The starting design is a 119-residue nanobody with no confidently modelled position on its target, a DinB-like domain-containing protein from a Heimdallarchaeota archaeon. All structures and binding effects here are computed, not measured.

Target: MTEEIKKNAGITQNLQFLFGQLEETRGRLLNLLSKIPEEIIDKTPDDKSIESIATLLDHIAAVEWSWIFEDIDGEKMGEEWKYAFALRSWSEVKQRTGKSLSFYLDQLNKVRKQIITRITKMNQDDRERIVGQEKQKYTIEWILYHLNHHEAQHHGQISILNRLFNENS

Starting nanobody: QVQLVESGGGLVQAGGSLRLSCAASGITFPRDIVGWYRQAPGKERELVAGIISGDYFTYYADSVKGRFTISRDNAKNTVYLQMNSLKPEDTAVYYCAARSVEDPDGEYWGQGTQVTVSS

Here is the predicted structure of the unmutated complex.
């Protein structure tokens, strides 16, 4: 199965638009995070239905890095990302705890700078290439669209966790 | 329809080996966490081994490190658990589970396969 977007001048304008969407979505996430007390970012619901805010922030950065550097460039994620996979199905993998909110914000910013730098250095052929495995292929434009969708989904989860644990909700 | 089907379980003597397979249908194993869990009678289900295809990061419970190996064959859309040096304590129902790294609601479980290790 191959997903493909038309290759023309509109593709370049779409990339600029998708970058704008990514920045707007990040701005909304950062605004939410500015209202979240430090003491709740490691908390999880008793039923473990959602990961902690901290784990979700690790996860957002890891997925963003992975799509650009693993799927496009074939690089392997390092061990520093192991905490991004402390999802419900891997409950025995310990979550990262005891880090400040600023640690996660710095990680998000560092990854975002890396992917923007990587994408803006792509030539036209790179920007139009299809990446992925034989049965699942994706364009660069689709990947950026997906990263925007993915972050917005986790913003919603973080908002719910804030409502559950913030004493002034 | 998404289905995960485990196979390869059975009865084996202590010290023996088994290879479990988890074949997916209805999806291609994407950028997701795939794990093998086990549940012994009267015990809680525990994660035994896991693999993430996009990162090639693996996890093993301390009780199985060095004896079990998880691997993936993307062409066959299948994840394997090679279990060597089996002990009676490994007796359990083994479940395959896939969970989306990107979609927390994307979780799928197999029906389980019995592994019994006789002393």
């Amino acid at each position: 199965m191959t997903e493909e977007i038309k290759k023309n001048a509109g593709i370049t304008q779409n990339l600029q638009f998708l970058f704008g969407q990514l920045e707007e979505t990040r701005g909304r996430l950062l605004n939410l995070l500015s209202k979240i007390p430090e003491e709740i970012i490691d908390k999880t619901p008793d039923d473990k239905s959602i990961e902690s805010i901290a784990t979700l922030l690790d996860h957002i950065a890891a997925v963003e890095w992975s799509w650009i550097f693993e799927d496009i460039d074939g690089e392997k994620m390092g061990e520093e990302w192991k905490y991004a996979f402390a999802l419900r199905s891997w409950s025995e993998v310990k979550q990262r705890t005891g880090k400040s909110l600023s640690f996660y914000l710095d990680q998000l910013n560092k990854v975002r700078k890396q992917i923007i730098t990587r994408i803006t250095k792509m030539n036209q052929d790179d920007r139009e290439r299809i990446v992925g495995q034989e049965k699942q292929k994706y364009t660069i434009e689709w990947i950026l669209y997906h990263l925007n969708h993915h972050e917005a989904q986790h913003h919603g989860q973080i908002s719910i966790l804030n409502r559950l644990f913030n004493e002034n909700s | 329809q998404v289905q995960l089907v485990e196979s390869g379980g059975g009865l084996v003597q202590a010290g023996g080996s088994l290879r479990l397979s988890c074949a997916a249908s209805g999806i291609t194993f994407p950028r997701d966490i795939v794990g093998w869990y086990r549940q012994a009678p009267g015990k809680e289900r525990e994660l035994v081994a896991g693999i993430i295809s996009g990162d090639y990061f693996t996890y093993y419970a301390d009780s199985v490190k060095g004896r079990f190996t998880i691997s993936r064959d993307n062409a066959k859309n299948t994840v394997y658990l090679q279990m060597n040096s089996l002990k009676p304590e490994d007796t359990a129902v083994y479940y395959c589970a896939a969970r989306s790294v990107e979609d927390p609601d994307g979780e799928y479980w197999g029906q389980g396969t019995q592994v019994t290790v006789s002393s």

Numbering runs sequentially along each chain, with no antibody scheme. Replacements are always in the binder, and each variant is built on and compared with the running best.

Problem: Is the binder predicted to bind better with D55Y, in CDR2?

Solution: No, about the same. The new tyrosine finds no lasting contact with the target, and the starting design remains the running best.

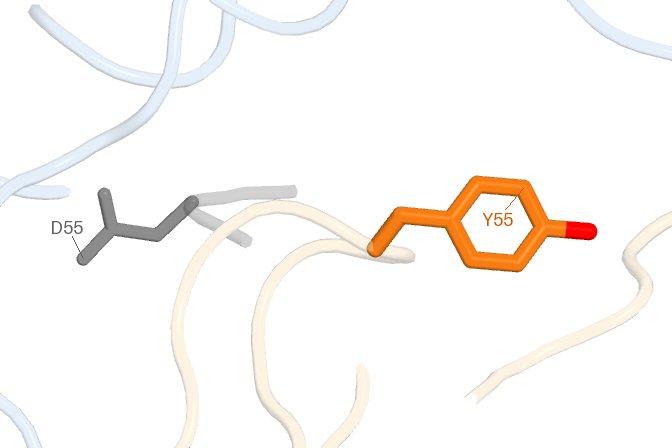
D55Y, with the old binder overlaid on the new pose and no target residue in range; close-ups show old side chains gray, new ones orange and target residues blue. Throughout, dashed lines are the polar contacts of just the one model drawn; the text counts only contacts that most of the models share.

Problem: True or false: G54L, in CDR2, would favor predicted binding.

Solution: False; it is predicted to disfavor binding. Leucine adds greasy bulk where glycine allows flexibility, but without a reliable pose the cause is unclear.

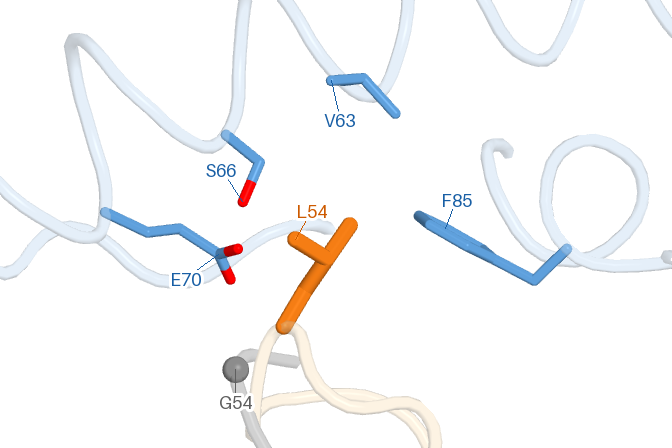
G54L with target Val63, Ser66, Glu70 and Phe85.

Problem: Assess whether R31F, in CDR1, damages predicted binding.

Solution: It does; modelled binding suffers. An aromatic ring takes the place of a positive charge, and the binder still has no settled position to explain the loss.

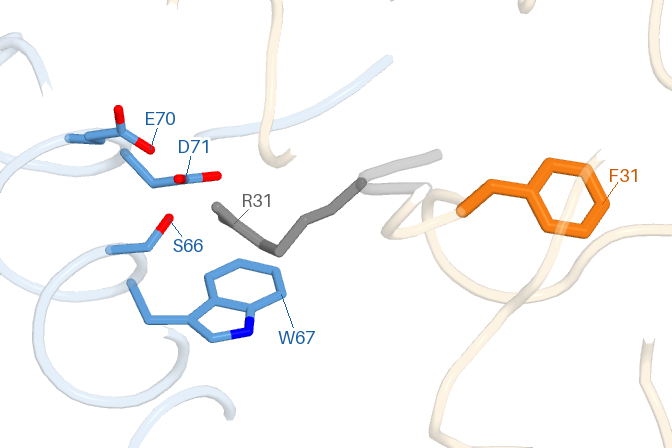
R31F with target Ser66, Trp67, Glu70 and Asp71.

Problem: May I ask whether I52N in CDR2, with P104V in CDR3, is bad news for predicted binding?

Solution: Neither good nor bad, in the model. Making one position polar and freeing the other from proline's ring leaves the placement uncertain.

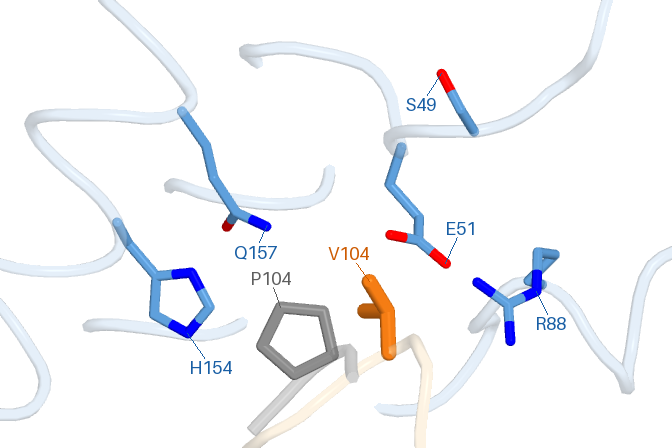
P104V with target Glu51, Arg88, His154 and Gln157.

Problem: Going by predicted binding, would I regret ordering V101H with P104D?

Solution: Not really; the prediction hardly moves. These more polar CDR3 side chains bring no defined interface.

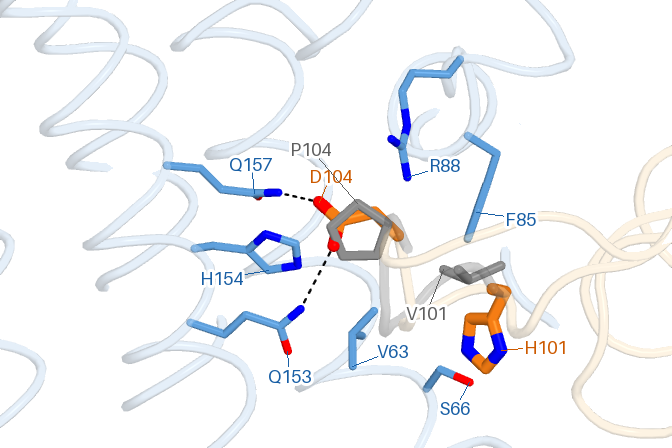
V101H and P104D with target Val63, Phe85, Arg88 and His154.

Problem: Is the binder expected to bind better with G54I?

Solution: No, worse in the prediction, and the pose stays unresolved. Like leucine, isoleucine offers only hydrocarbon, which may suit this CDR2 position poorly.

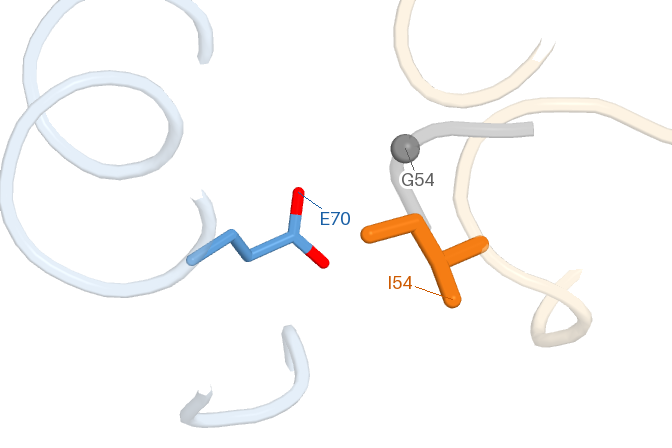
G54I with target Glu70.

Problem: True or false: I52F with G54A would favor predicted binding.

Solution: False; modelled binding is essentially unaffected. An added ring and a methyl group in CDR2 do not settle the binder on the target.

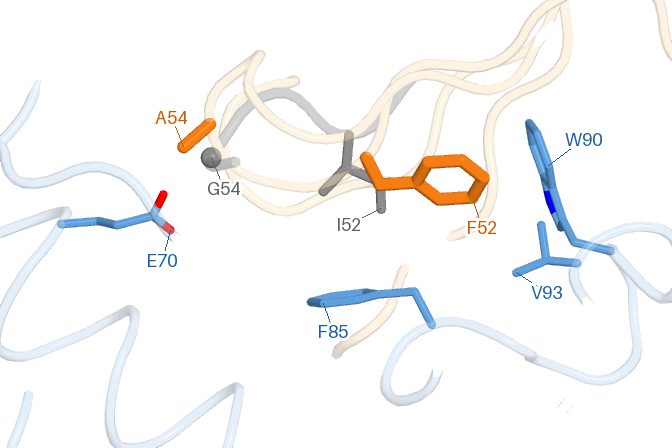
I52F and G54A with target Glu70, Phe85, Trp90 and Val93.

Problem: Assess whether P30T in CDR1, with G54L, damages predicted binding.

Solution: It doesn't; the prediction is about level. Since G54L alone does worse, Thr30 may offset it, though there is no trustworthy pose to show how.

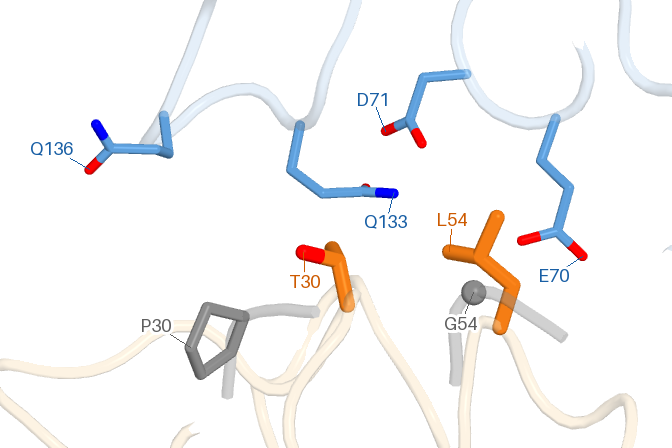
G54L and P30T with target Glu70, Asp71, Gln133 and Gln136.

Problem: If you don't mind my asking, is G35W in CDR1, with R99H in CDR3, bad news for predicted binding?

Solution: Yes, the model says it is. The variant adds a large ring and gives up a positive charge, but neither can be singled out, and its placement is uncertain. The starting design is still the running best.

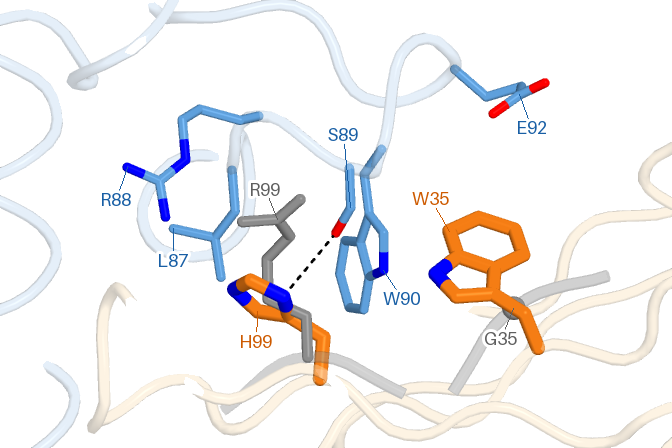
R99H and G35W with target Leu87, Arg88, Ser89 and Trp90.

Problem: Is G54R with S100D an order I'd regret, judging by predicted binding?

Solution: No, predicted binding improves greatly, and this becomes the running best. A defined pose appears, in which binder Arg54 hydrogen-bonds to target Ser66 and forms salt bridges with Glu70 and Asp71, all on one helix. A long, positive side chain complements that acidic patch as leucine and isoleucine cannot. Asp100, in CDR3, holds no steady contact, so arginine is the likelier contributor, although neither is tested alone.

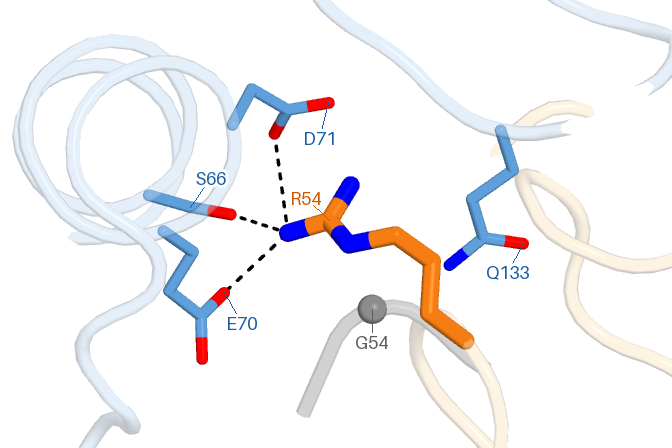
G54R with target Ser66, Glu70, Asp71 and Gln133.

Problem: Is the binder predicted to bind better with R54S and V101Y?

Solution: No, worse. Ser54 only grazes target Met77, and the arginine's hydrogen bond and salt bridges are gone. Tyr101 keeps valine's contact with target Phe85 and adds packing against His59 and Val63, but loses the backbone hydrogen bond to His59. The missing charge plausibly outweighs the added packing, though the two effects are not separated.

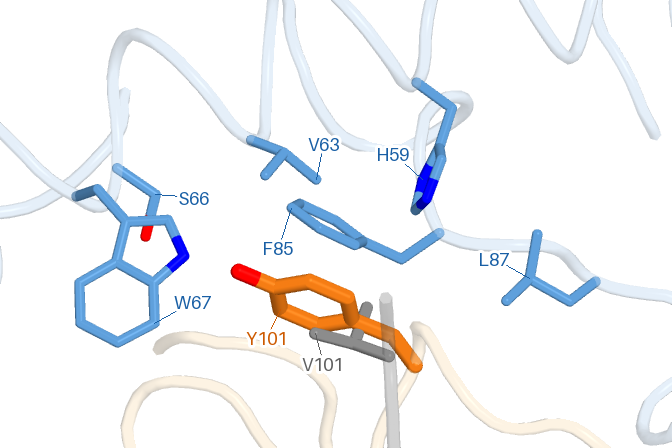
V101Y with target His59, Val63, Trp67 and Phe85.

Problem: True or false: R31T with Y59I would favor predicted binding.

Solution: False; it is predicted to disfavor binding severely, and the pose becomes unreliable. In the running best, binder Arg31 lies against target Trp67 and pairs with Asp71, while Tyr59 in CDR2 rests on target Trp90 and Val93. The shorter replacements probably weaken two separate footholds at once.

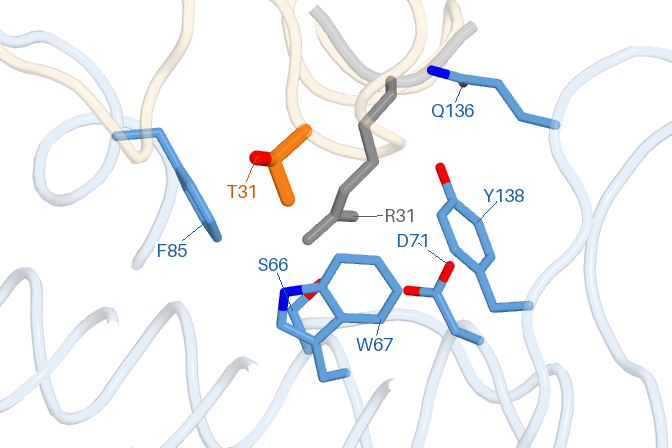
R31T, with the variant overlaid on the earlier pose, and target Ser66, Trp67 and Asp71.

Problem: Assess whether D32K, in CDR1, damages predicted binding.

Solution: It doesn't; modelled binding improves, making this the running best. Neither aspartate nor lysine steadily touches the target, so the effect seems indirect. Elsewhere, binder Arg31, Tyr37 and Tyr56 gain hydrogen bonds to target Ser66, Trp90 and Glu70, respectively. Binder Tyr37 and Arg99 lose bonds to the target backbone, and Tyr59 leaves Trp90. Reversing the charge beside Arg31 may make the loop more compatible with the acidic helix.

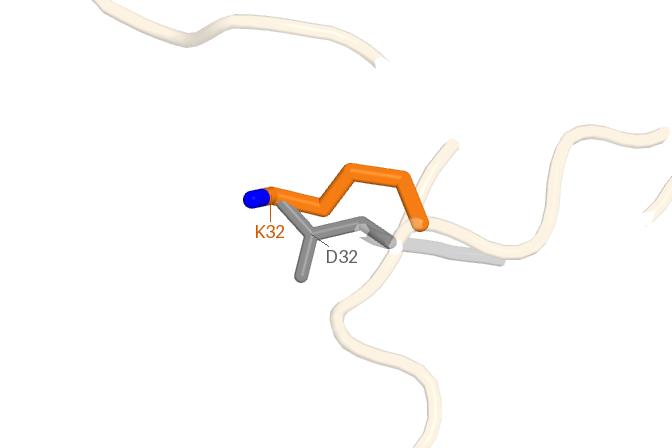
D32K, with no target residue close enough to draw.

Problem: Might I ask whether R31S, with G50P in CDR2, is bad news for predicted binding?

Solution: Yes, very bad news in the model, which no longer places the binder confidently. Serine cannot match Arg31's reach to target Ser66, Trp67 and Asp71. Binder Gly50 only brushes target Trp90, but proline could distort the backbone there, so either replacement may be responsible.

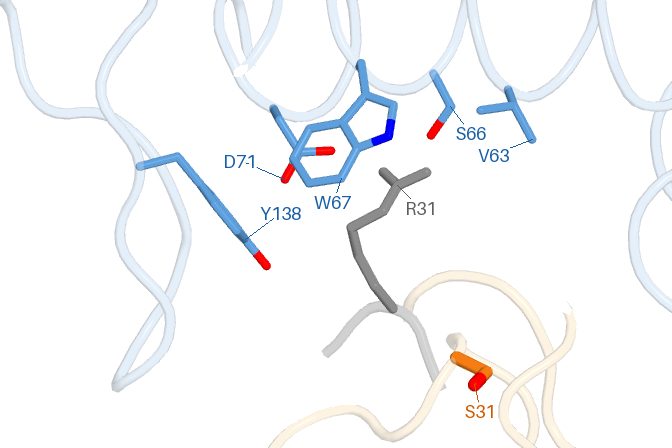
R31S, with the variant overlaid on the earlier pose, and target Ser66, Trp67, Asp71 and Tyr138.

Problem: Would I regret ordering E102G, in CDR3, as far as predicted binding goes?

Solution: Probably; it gets far worse in the prediction. Binder Glu102 packs against target Val63, His146 and His150 and hydrogen-bonds to Trp67 and His146, its carboxylate suiting those ring donors. Glycine loses all of this and merely skims other target residues, including Glu51 and His154. Binder Pro104 also leaves target Leu87 and Arg88. Despite some new packing elsewhere, this lone replacement points to Glu102 as an anchor.

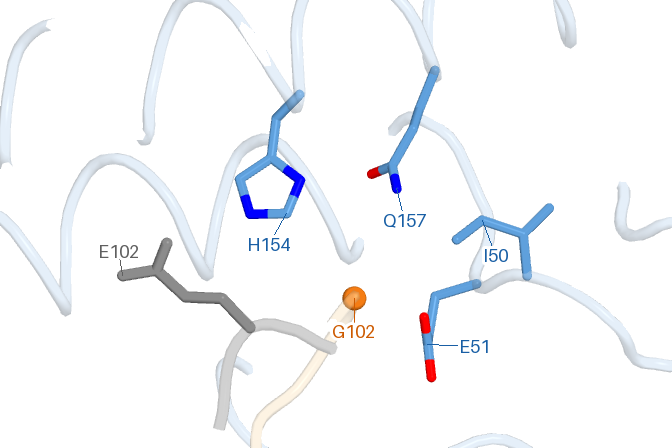
E102G, with the old binder overlaid on the new pose, and target Ile50, Glu51, His154 and Gln157.

Problem: Is the binder expected to bind better with R31K and T58D?

Solution: No, worse in the model. Lys31 keeps arginine's contacts with target Ser66, Trp67 and Asp71, and neither side chain at CDR2 position 58 makes a steady contact. CDR1 gains contacts, while binder Phe57 loses target Met77 and Pro104 loses Leu87. These mixed shifts do not clearly explain the decline.

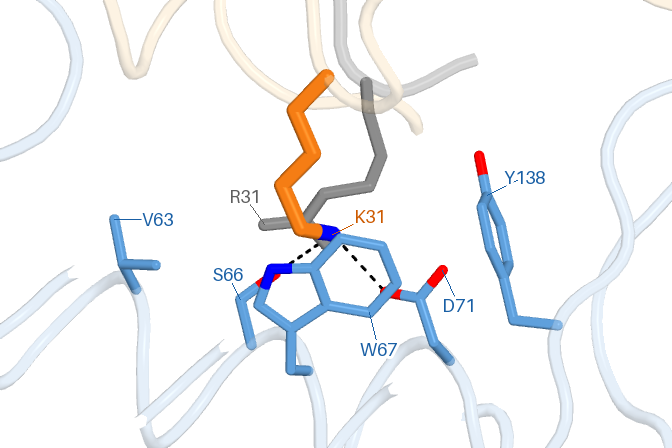
R31K with target Ser66, Trp67, Asp71 and Tyr138.

Problem: True or false: E102D with D105R, both in CDR3, would favor predicted binding.

Solution: False; it is predicted to disfavor binding. Asp102 keeps the hydrogen bonds to target Trp67 and His146 and adds backbone bonds to His59 and His150, but no longer packs on Val63 or His150. Arg105 trades a salt bridge with target Arg88 for a hydrogen bond to the backbone of Ser49, and binder Pro104 also loses Arg88. Both the shorter acid and the reversed charge could contribute.

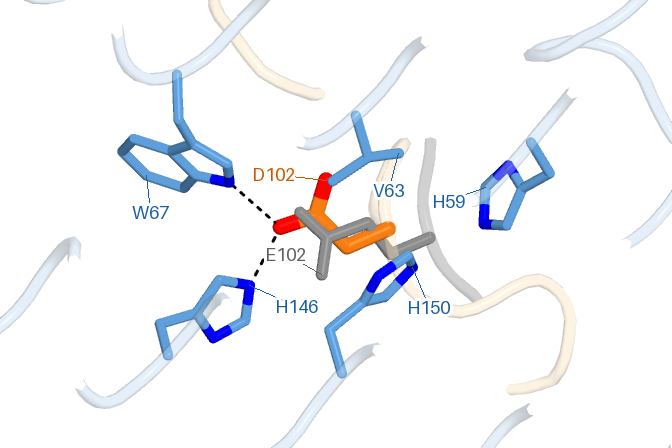
E102D with target His59, Val63, Trp67, His146 and His150.

Problem: Assess whether P30Y with V101I damages predicted binding.

Solution: It doesn't; modelled binding improves, and this becomes the running best. Where proline just grazes target Gln133, Tyr30 hydrogen-bonds to Asp71 and packs against it, Gly132, Gln133 and Tyr138. Ile101 rests on target Phe85, as valine does. Binder Arg54 swaps its Glu70 salt bridge for a bond to that residue's backbone, and Tyr59 returns to target Trp90. Tyrosine's broad ring and hydroxyl make it the likelier source of the gain, though it is not isolated.

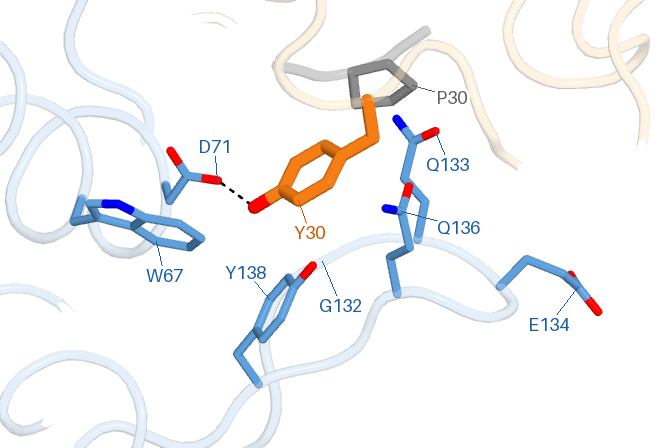
P30Y with target Asp71, Gly132, Gln133 and Tyr138.

That variant is the best overall. It carries P30Y, D32K, G54R, S100D and V101I, has a confidently modelled interface, and is predicted to bind far better than the start.

Final nanobody: QVQLVESGGGLVQAGGSLRLSCAASGITFYRKIVGWYRQAPGKERELVAGIISRDYFTYYADSVKGRFTISRDNAKNTVYLQMNSLKPEDTAVYYCAARDIEDPDGEYWGQGTQVTVSS

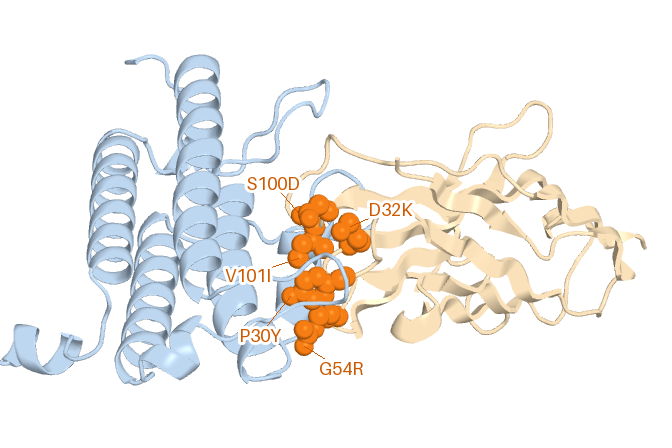
The final complex, with the target pale blue, the binder pale orange and side chains that differ from the start as orange spheres.

What does this target want? The predictions favor long, positive side chains facing its Ser66, Glu70 and Asp71, supplied by binder Arg31 and Arg54. Tyr30 extends that patch, and lysine is preferred to aspartate at position 32. They also favor Glu102 reaching target Trp67, His146 and His150, with Asp105 paired to target Arg88.

Hydrophobic packing completes the modelled interface: binder Ile52, Phe57 and Ile101 meet target Phe85, while Ile33, Leu47, Ile52 and Tyr59 meet Trp90. Binder Arg99 adds hydrogen bonds to target Ser89 and the backbone of Phe85 and Ala86.

The predictions argue against removing the side chain at 102 or placing leucine or isoleucine alone at 54. With less certainty, because the replacements come in pairs, they also argue against small neutral residues at 31 or 54 and a positive charge at 105.